Q: Which surface of the target, a bacterial cupin type-2 domain-containing protein, does this nanobody cover?

The target sequence: MKHVDYKSVKFEPFEGADARGAGIRWLIGDKDGAENFAMRMIEIDPGGYSPCHSHKSEHEVFVWRGKGELRLEGSNHPLLPGTAVFVPGEVLHQFVNVSESEKLEFICVVPIKKP

The starting nanobody: EVQLVESGGGLVQPGGSLRLSCVGSGRISSNHYMGWYRQAPGQEPEFLARITRRGSASYADSVKGRFTISRDLAKSTVYLQMDYLKPEDTAVYYCNAMKMFSGDEAWGQGTQVTVSS

Computed backbone of the complex, before any changes:
Amino acid sequence: MKHVDYKSVKFEPFEGADARGAGIRWLIGDKDGAENFAMRMIEIDPGGYSPCHSHKSEHEVFVWRGKGELRLEGSNHPLLPGTAVFVPGEVLHQFVNVSESEKLEFICVVPIKKP
Amino acid sequence: EVQLVESGGGLVQPGGSLRLSCVGSGRISSNHYMGWYRQAPGQEPEFLARITRRGSASYADSVKGRFTISRDLAKSTVYLQMDYLKPEDTAVYYCNAMKMFSGDEAWGQGTQVTVSS
């Protein structure tokens, strides 16, 4: 069982040129004994962005705070608190913080694969 | 894309030690966590340890203090040093690579570790 304030969970910044001002808190995952889903808080600084990529894992997203855009295959979709997003596998996407002053924070759930 | 090959498993007596190796090939980058998991028959995979490119390691409570994860970036290799082994550590041990943002995972084939007198 895990019961924590998300701000107490270690923030792990993304390293490299593919993203800017972005990182993850692994709120619940396999190291806590979760078998099916990992829940992450994604945090993106003002003017920052996630990698622009496609991948096998789908994302289920819920915007917690801030504002941004989801860029998905040539279209932009607003991200506001309370926005729910489903990103299918193998779809090119990027999360962008369009604020000059606030962090963009969203929950991102991904599947846990078994061997 | 990413391929992982484990080695170093085998039969060991209780209290003994083993060192597992996992050689990766393909597009392993700084944005991959490398890790070890194990699975006993009829059970779900159990997380053991994970290491970032910079060497920051985390461990499951069940193995903290007995197992040590390390990596050699030049050789694209991750290691699991297992000390003070117990019969309860008997399992197939899997190497894992997980891409940070995507959560995409690649798994090795597994290597059997048997702790028995």

A: It covers a patch of strands bearing the target's I24, W26 and I42, bordered by charged residues such as E15, D30, K31 and K113. Numbering is sequential along each chain, with no antibody scheme. Every structure and outcome here is computed, and none is measured.

Q: Each mutant is compared with the parent sequence, the best design so far. Can I order S102H without worrying about binding?

A: No, predicted binding drops sharply. Binder S102, in CDR3, rests against target H55, and the mutant has no reliable pose. An imidazole ring may be too bulky there.

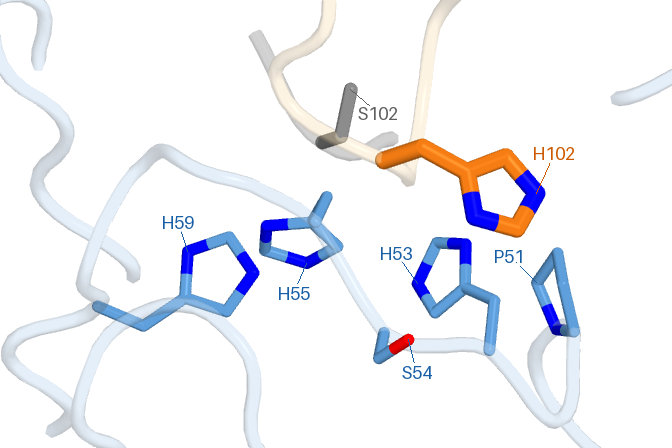
S102H laid onto the parent pose near target H53 and H55, with the old side chain gray, the new one orange and target residues blue. These views use one predicted model apiece and draw its polar contacts as dashes; only those that persist from model to model count as bonds in the text.

Q: Gain, loss or no change from F101L with S102T?

A: A large predicted loss. Binder F101, in CDR3, nestles among target F14, A22, G23, I24, I42 and P51. Leucine may underfill that hydrophobic pocket, or threonine may crowd target H55. The model cannot place this mutant confidently.

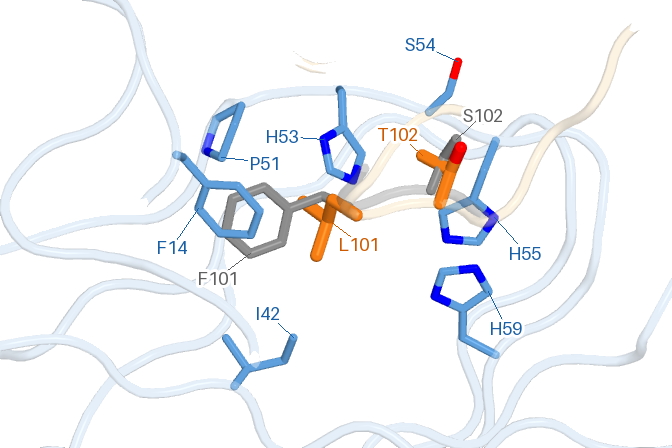
F101L and S102T beside target F14, I42, P51 and H55.

Q: Is the R54W, F101L mutant a weaker or stronger partner?

A: Much weaker, the model suggests, with no settled pose. Besides losing the ring at 101, the binder gives up the salt bridge from CDR2's R54 to target E15, which tryptophan cannot make. Either could matter.

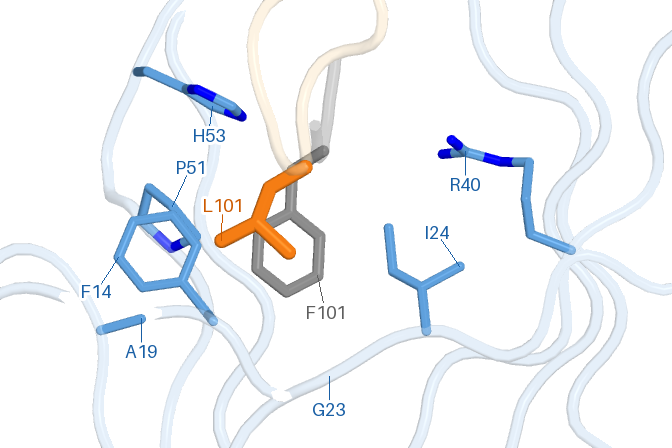
F101L laid onto the parent pose among target F14, I24 and P51.

Q: What is your verdict on S30D: help, hindrance or neither?

A: Neither, by prediction. This CDR1 serine only grazes target E15, and aspartate grazes E15 and G16. Binder N31 loses its hydrogen bond to the E15 backbone, apparently at little cost. The swap is not kept.

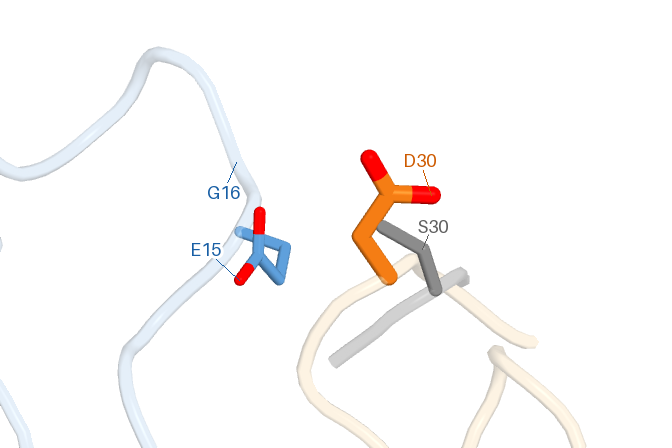
S30D near target E15 and G16.

Q: Is N31L with R54Y safe to order?

A: No, binding is expected to fall steeply. Binder N31, in CDR1, lies against target F14 and bonds to the E15 backbone, while binder R54 pairs with E15's charge. Leucine cannot donate that bond, and tyrosine is uncharged. No dependable pose emerges to separate their effects.

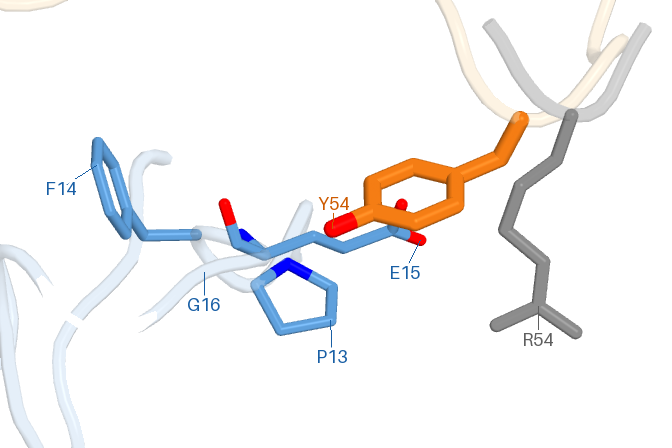
R54Y laid onto the parent pose near target F14 and E15.

Q: Gain, loss or no change from D104G?

A: A heavy loss in the prediction. Binder D104, in CDR3, leans on target H55 and K56 and hydrogen-bonds to S57 and the K56 and S57 backbone. Glycine removes the carboxylate that probably anchors this loop, and the pose becomes uncertain.

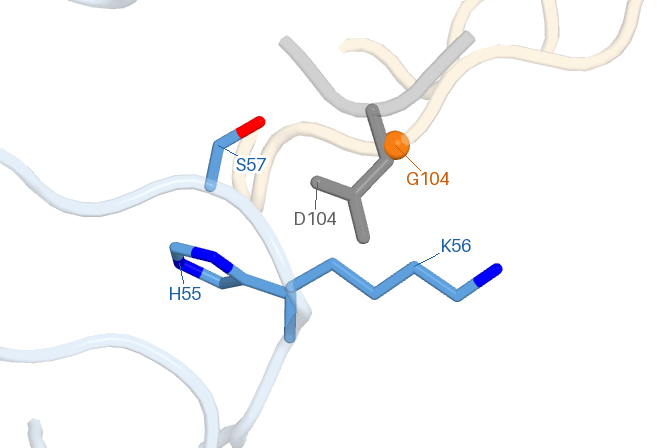
D104G laid onto the parent pose by target H55, K56 and S57.

Q: Does S58P with F101L make a weaker or stronger partner?

A: Far weaker, as modelled, without a convincing pose. Binder S58, in CDR2, only brushes target K31, though proline could distort its backbone. Every mutant carrying F101L fares badly, which suggests the pocket prefers phenylalanine, but that swap never appears alone.

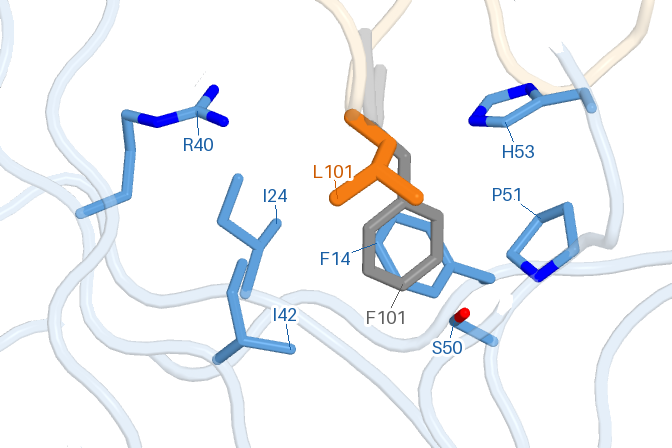
F101L among target F14, I24, I42 and P51.

Q: Is N31V a help, a hindrance or neither?

A: A major predicted hindrance. Valine keeps no steady contact where asparagine touches target F14 and E15. Binder F101 also loses target G23, and binder E105 its bond to the target's K113 backbone. Since S30D loses N31's hydrogen bond with little effect, asparagine's shape may matter too.

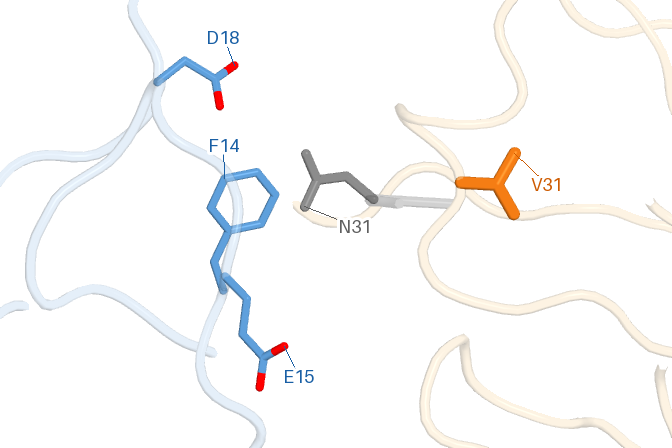
N31V near target F14, E15 and D18.

Q: Can I order Y33I with M98Y and expect binding to hold?

A: No, it likely drops a long way, and no trustworthy pose remains. Binder Y33, in CDR1, contacts and hydrogen-bonds to target E12 and W26, and CDR3's M98 also rests on W26. Isoleucine lacks the hydroxyl, while tyrosine at 98 may be too large.

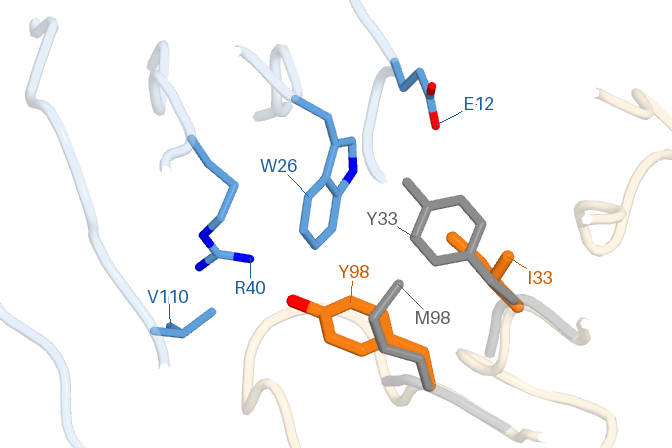
Y33I and M98Y laid onto the parent pose near target E12 and W26.

Q: Gain, loss or no change from N31R with S56L?

A: A large computed loss, with the pose unresolved. Arginine may not fit asparagine's spot by target F14, and leucine cannot reproduce the hydrogen bond from CDR2's S56 to target K10. Their shares are unknown.

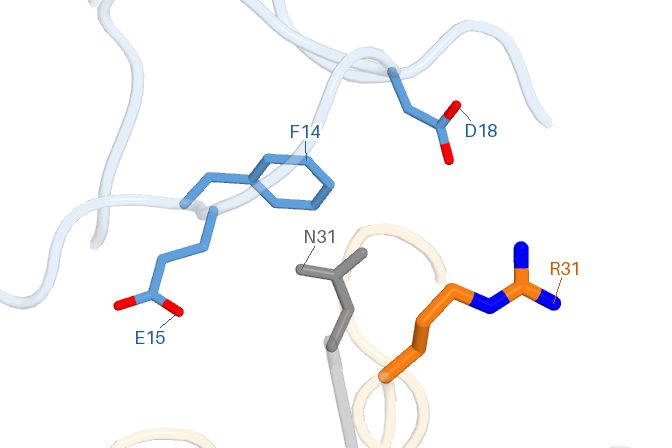
N31R laid onto the parent pose near target F14, E15 and D18.

Q: Is the D104S mutant a weaker or stronger partner?

A: Much weaker, the prediction says, and it has no firm placement. Serine can hydrogen-bond, but it is short and neutral, so it probably cannot match aspartate's hold on target K56 and S57.

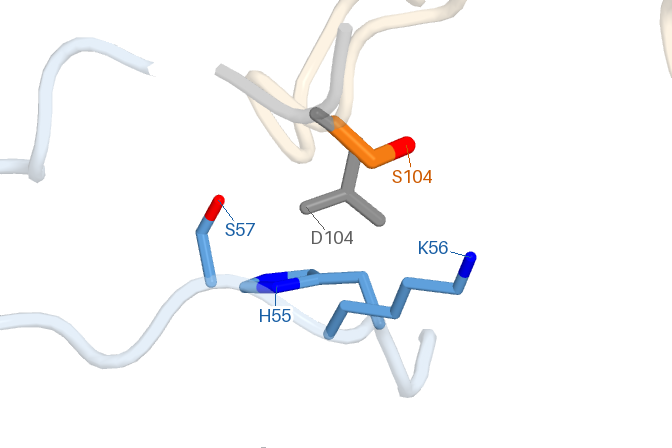
D104S laid onto the parent pose by target H55, K56 and S57.

Q: Your verdict on G103K?

A: A severe hindrance in the model, leaving no credible pose. This CDR3 glycine lightly touches target R40, S57 and V110. Lysine may lack room, repel R40 or disfavor a turn that glycine allows.

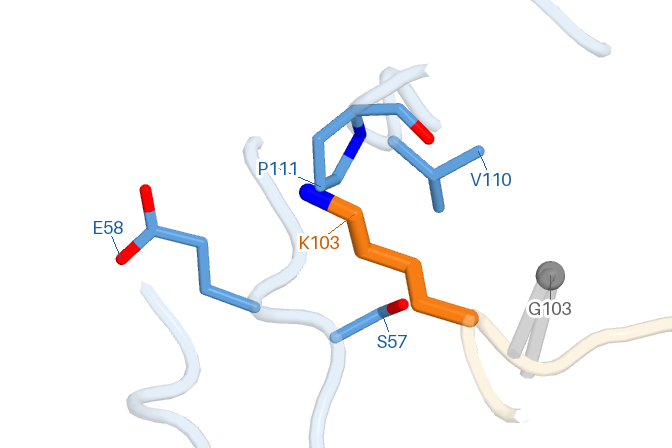
G103K laid onto the parent pose near target S57, E58 and V110.

Q: Can I order M98L without worrying?

A: Yes, predicted binding improves. Leucine sits against target W26 just as methionine does, so the contacts do not explain the gain. A less flexible hydrophobic side chain may fit the indole more snugly. This mutant becomes the parent sequence.

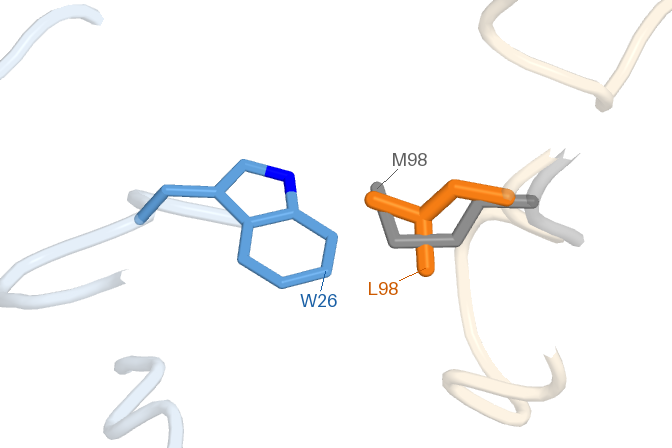
M98L against target W26.

Q: Gain, loss or no change from S58D with E105Q?

A: A predicted gain. Binder D58 forms a salt bridge with target K31, which serine only skims. In CDR3, Q105 stops packing on target K113 but keeps the backbone hydrogen bond, and it removes a negative charge near target D30. Both changes plausibly help, though neither is isolated. Both join M98L in the parent sequence.

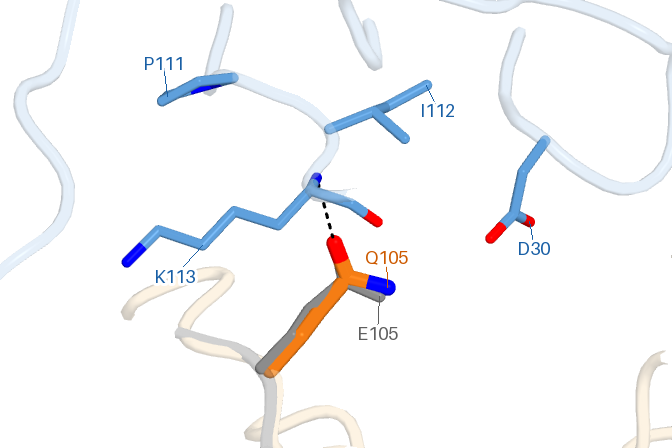
E105Q near target D30 and K113.

Q: Does S56D with D104G give a weaker or stronger partner?

A: Far weaker by prediction, with no secure pose. Aspartate at 56 could in principle pair with target K10, serine's partner, but glycine again strips away the grip on target K56 and S57. D104G is damaging alone, so this says little about S56D.

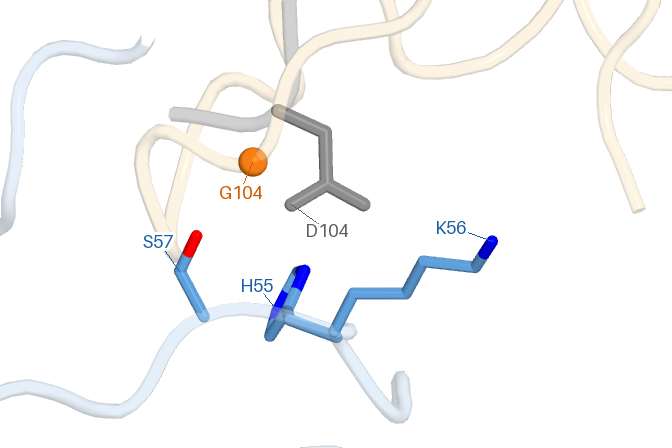
D104G beside target H55, K56 and S57.

Q: Help, hindrance or neither from D58R with S102N?

A: A large modelled hindrance, and the pose is in doubt. Arginine puts a positive charge where aspartate pairs with target K31, and asparagine adds bulk beside target H55. Either could be responsible.

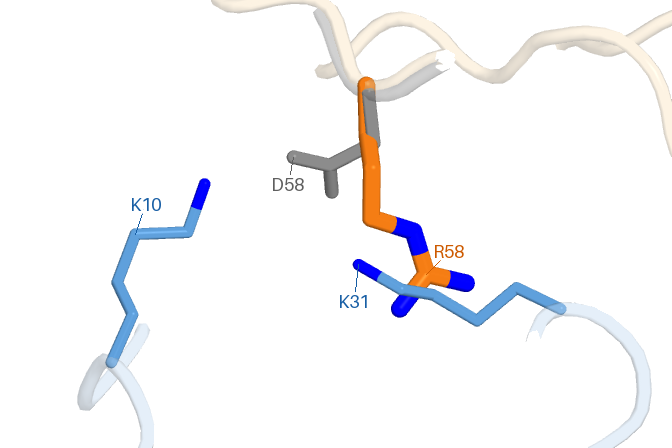
D58R laid onto the parent pose near target K10 and K31.

Q: Can I order Y33N with L98I without losing binding?

A: No, binding likely drops. Binder N33 keeps a hydrogen bond to target E12, but loses tyrosine's packing there and all contact with target W26. Binder I98 still touches W26. The missing ring is a plausible cause, though isoleucine's different branching may contribute.

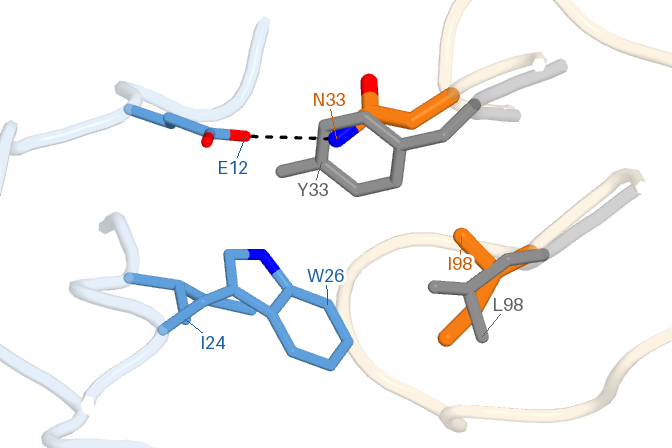
Y33N and L98I near target E12, I24 and W26.

Q: Gain, loss or no change from D104N?

A: A large predicted loss. Asparagine holds no lasting contact in place of the bonds to target K56 and S57. Binder R53 also loses a salt bridge to target E15, and binder M100 slips off target P13 and I24. With glycine, serine and similarly sized asparagine all faring badly, the carboxylate itself seems important.

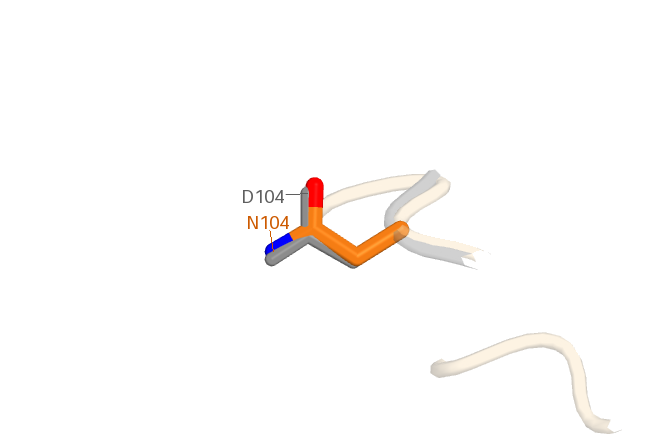
D104N, with the parent binder laid onto the mutant's pose.

Q: Which design comes out best?

A: The one carrying S58D, M98L and E105Q. It is predicted to bind better than the start, with moderate confidence in its interface.

Its sequence: EVQLVESGGGLVQPGGSLRLSCVGSGRISSNHYMGWYRQAPGQEPEFLARITRRGSADYADSVKGRFTISRDLAKSTVYLQMDYLKPEDTAVYYCNALKMFSGDQAWGQGTQVTVSS

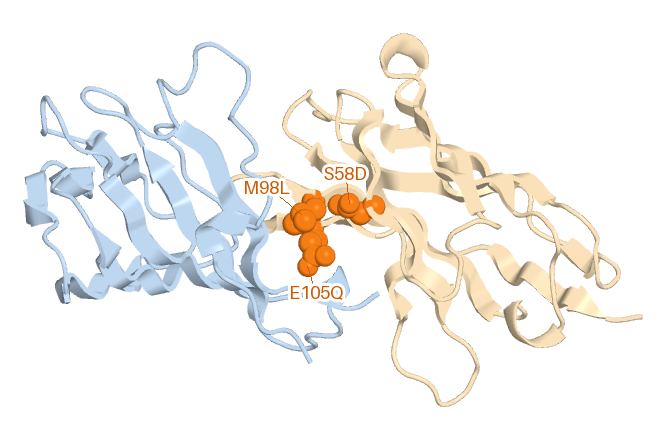
The final complex, with the target pale blue, the binder pale orange and the swapped side chains as orange spheres.

Q: What does this target want from a binder?

A: The predictions favor aspartate at binder 104 for target K56 and S57, glycine at 103, small serine at 102 and asparagine at 31. They favor leucine at 98 against target W26 and, on evidence from paired swaps only, the rings of Y33 and F101.

Around that core, they favor complementary charges: binder D58 facing target K31, neutral Q105 near target D30, and the retained binder arginines, R50 for target D30 and R53 and R54 for target E15. They argue against adding bulk at 102 or 103, removing the carboxylate at 104, or trading polar contacts for hydrophobic side chains.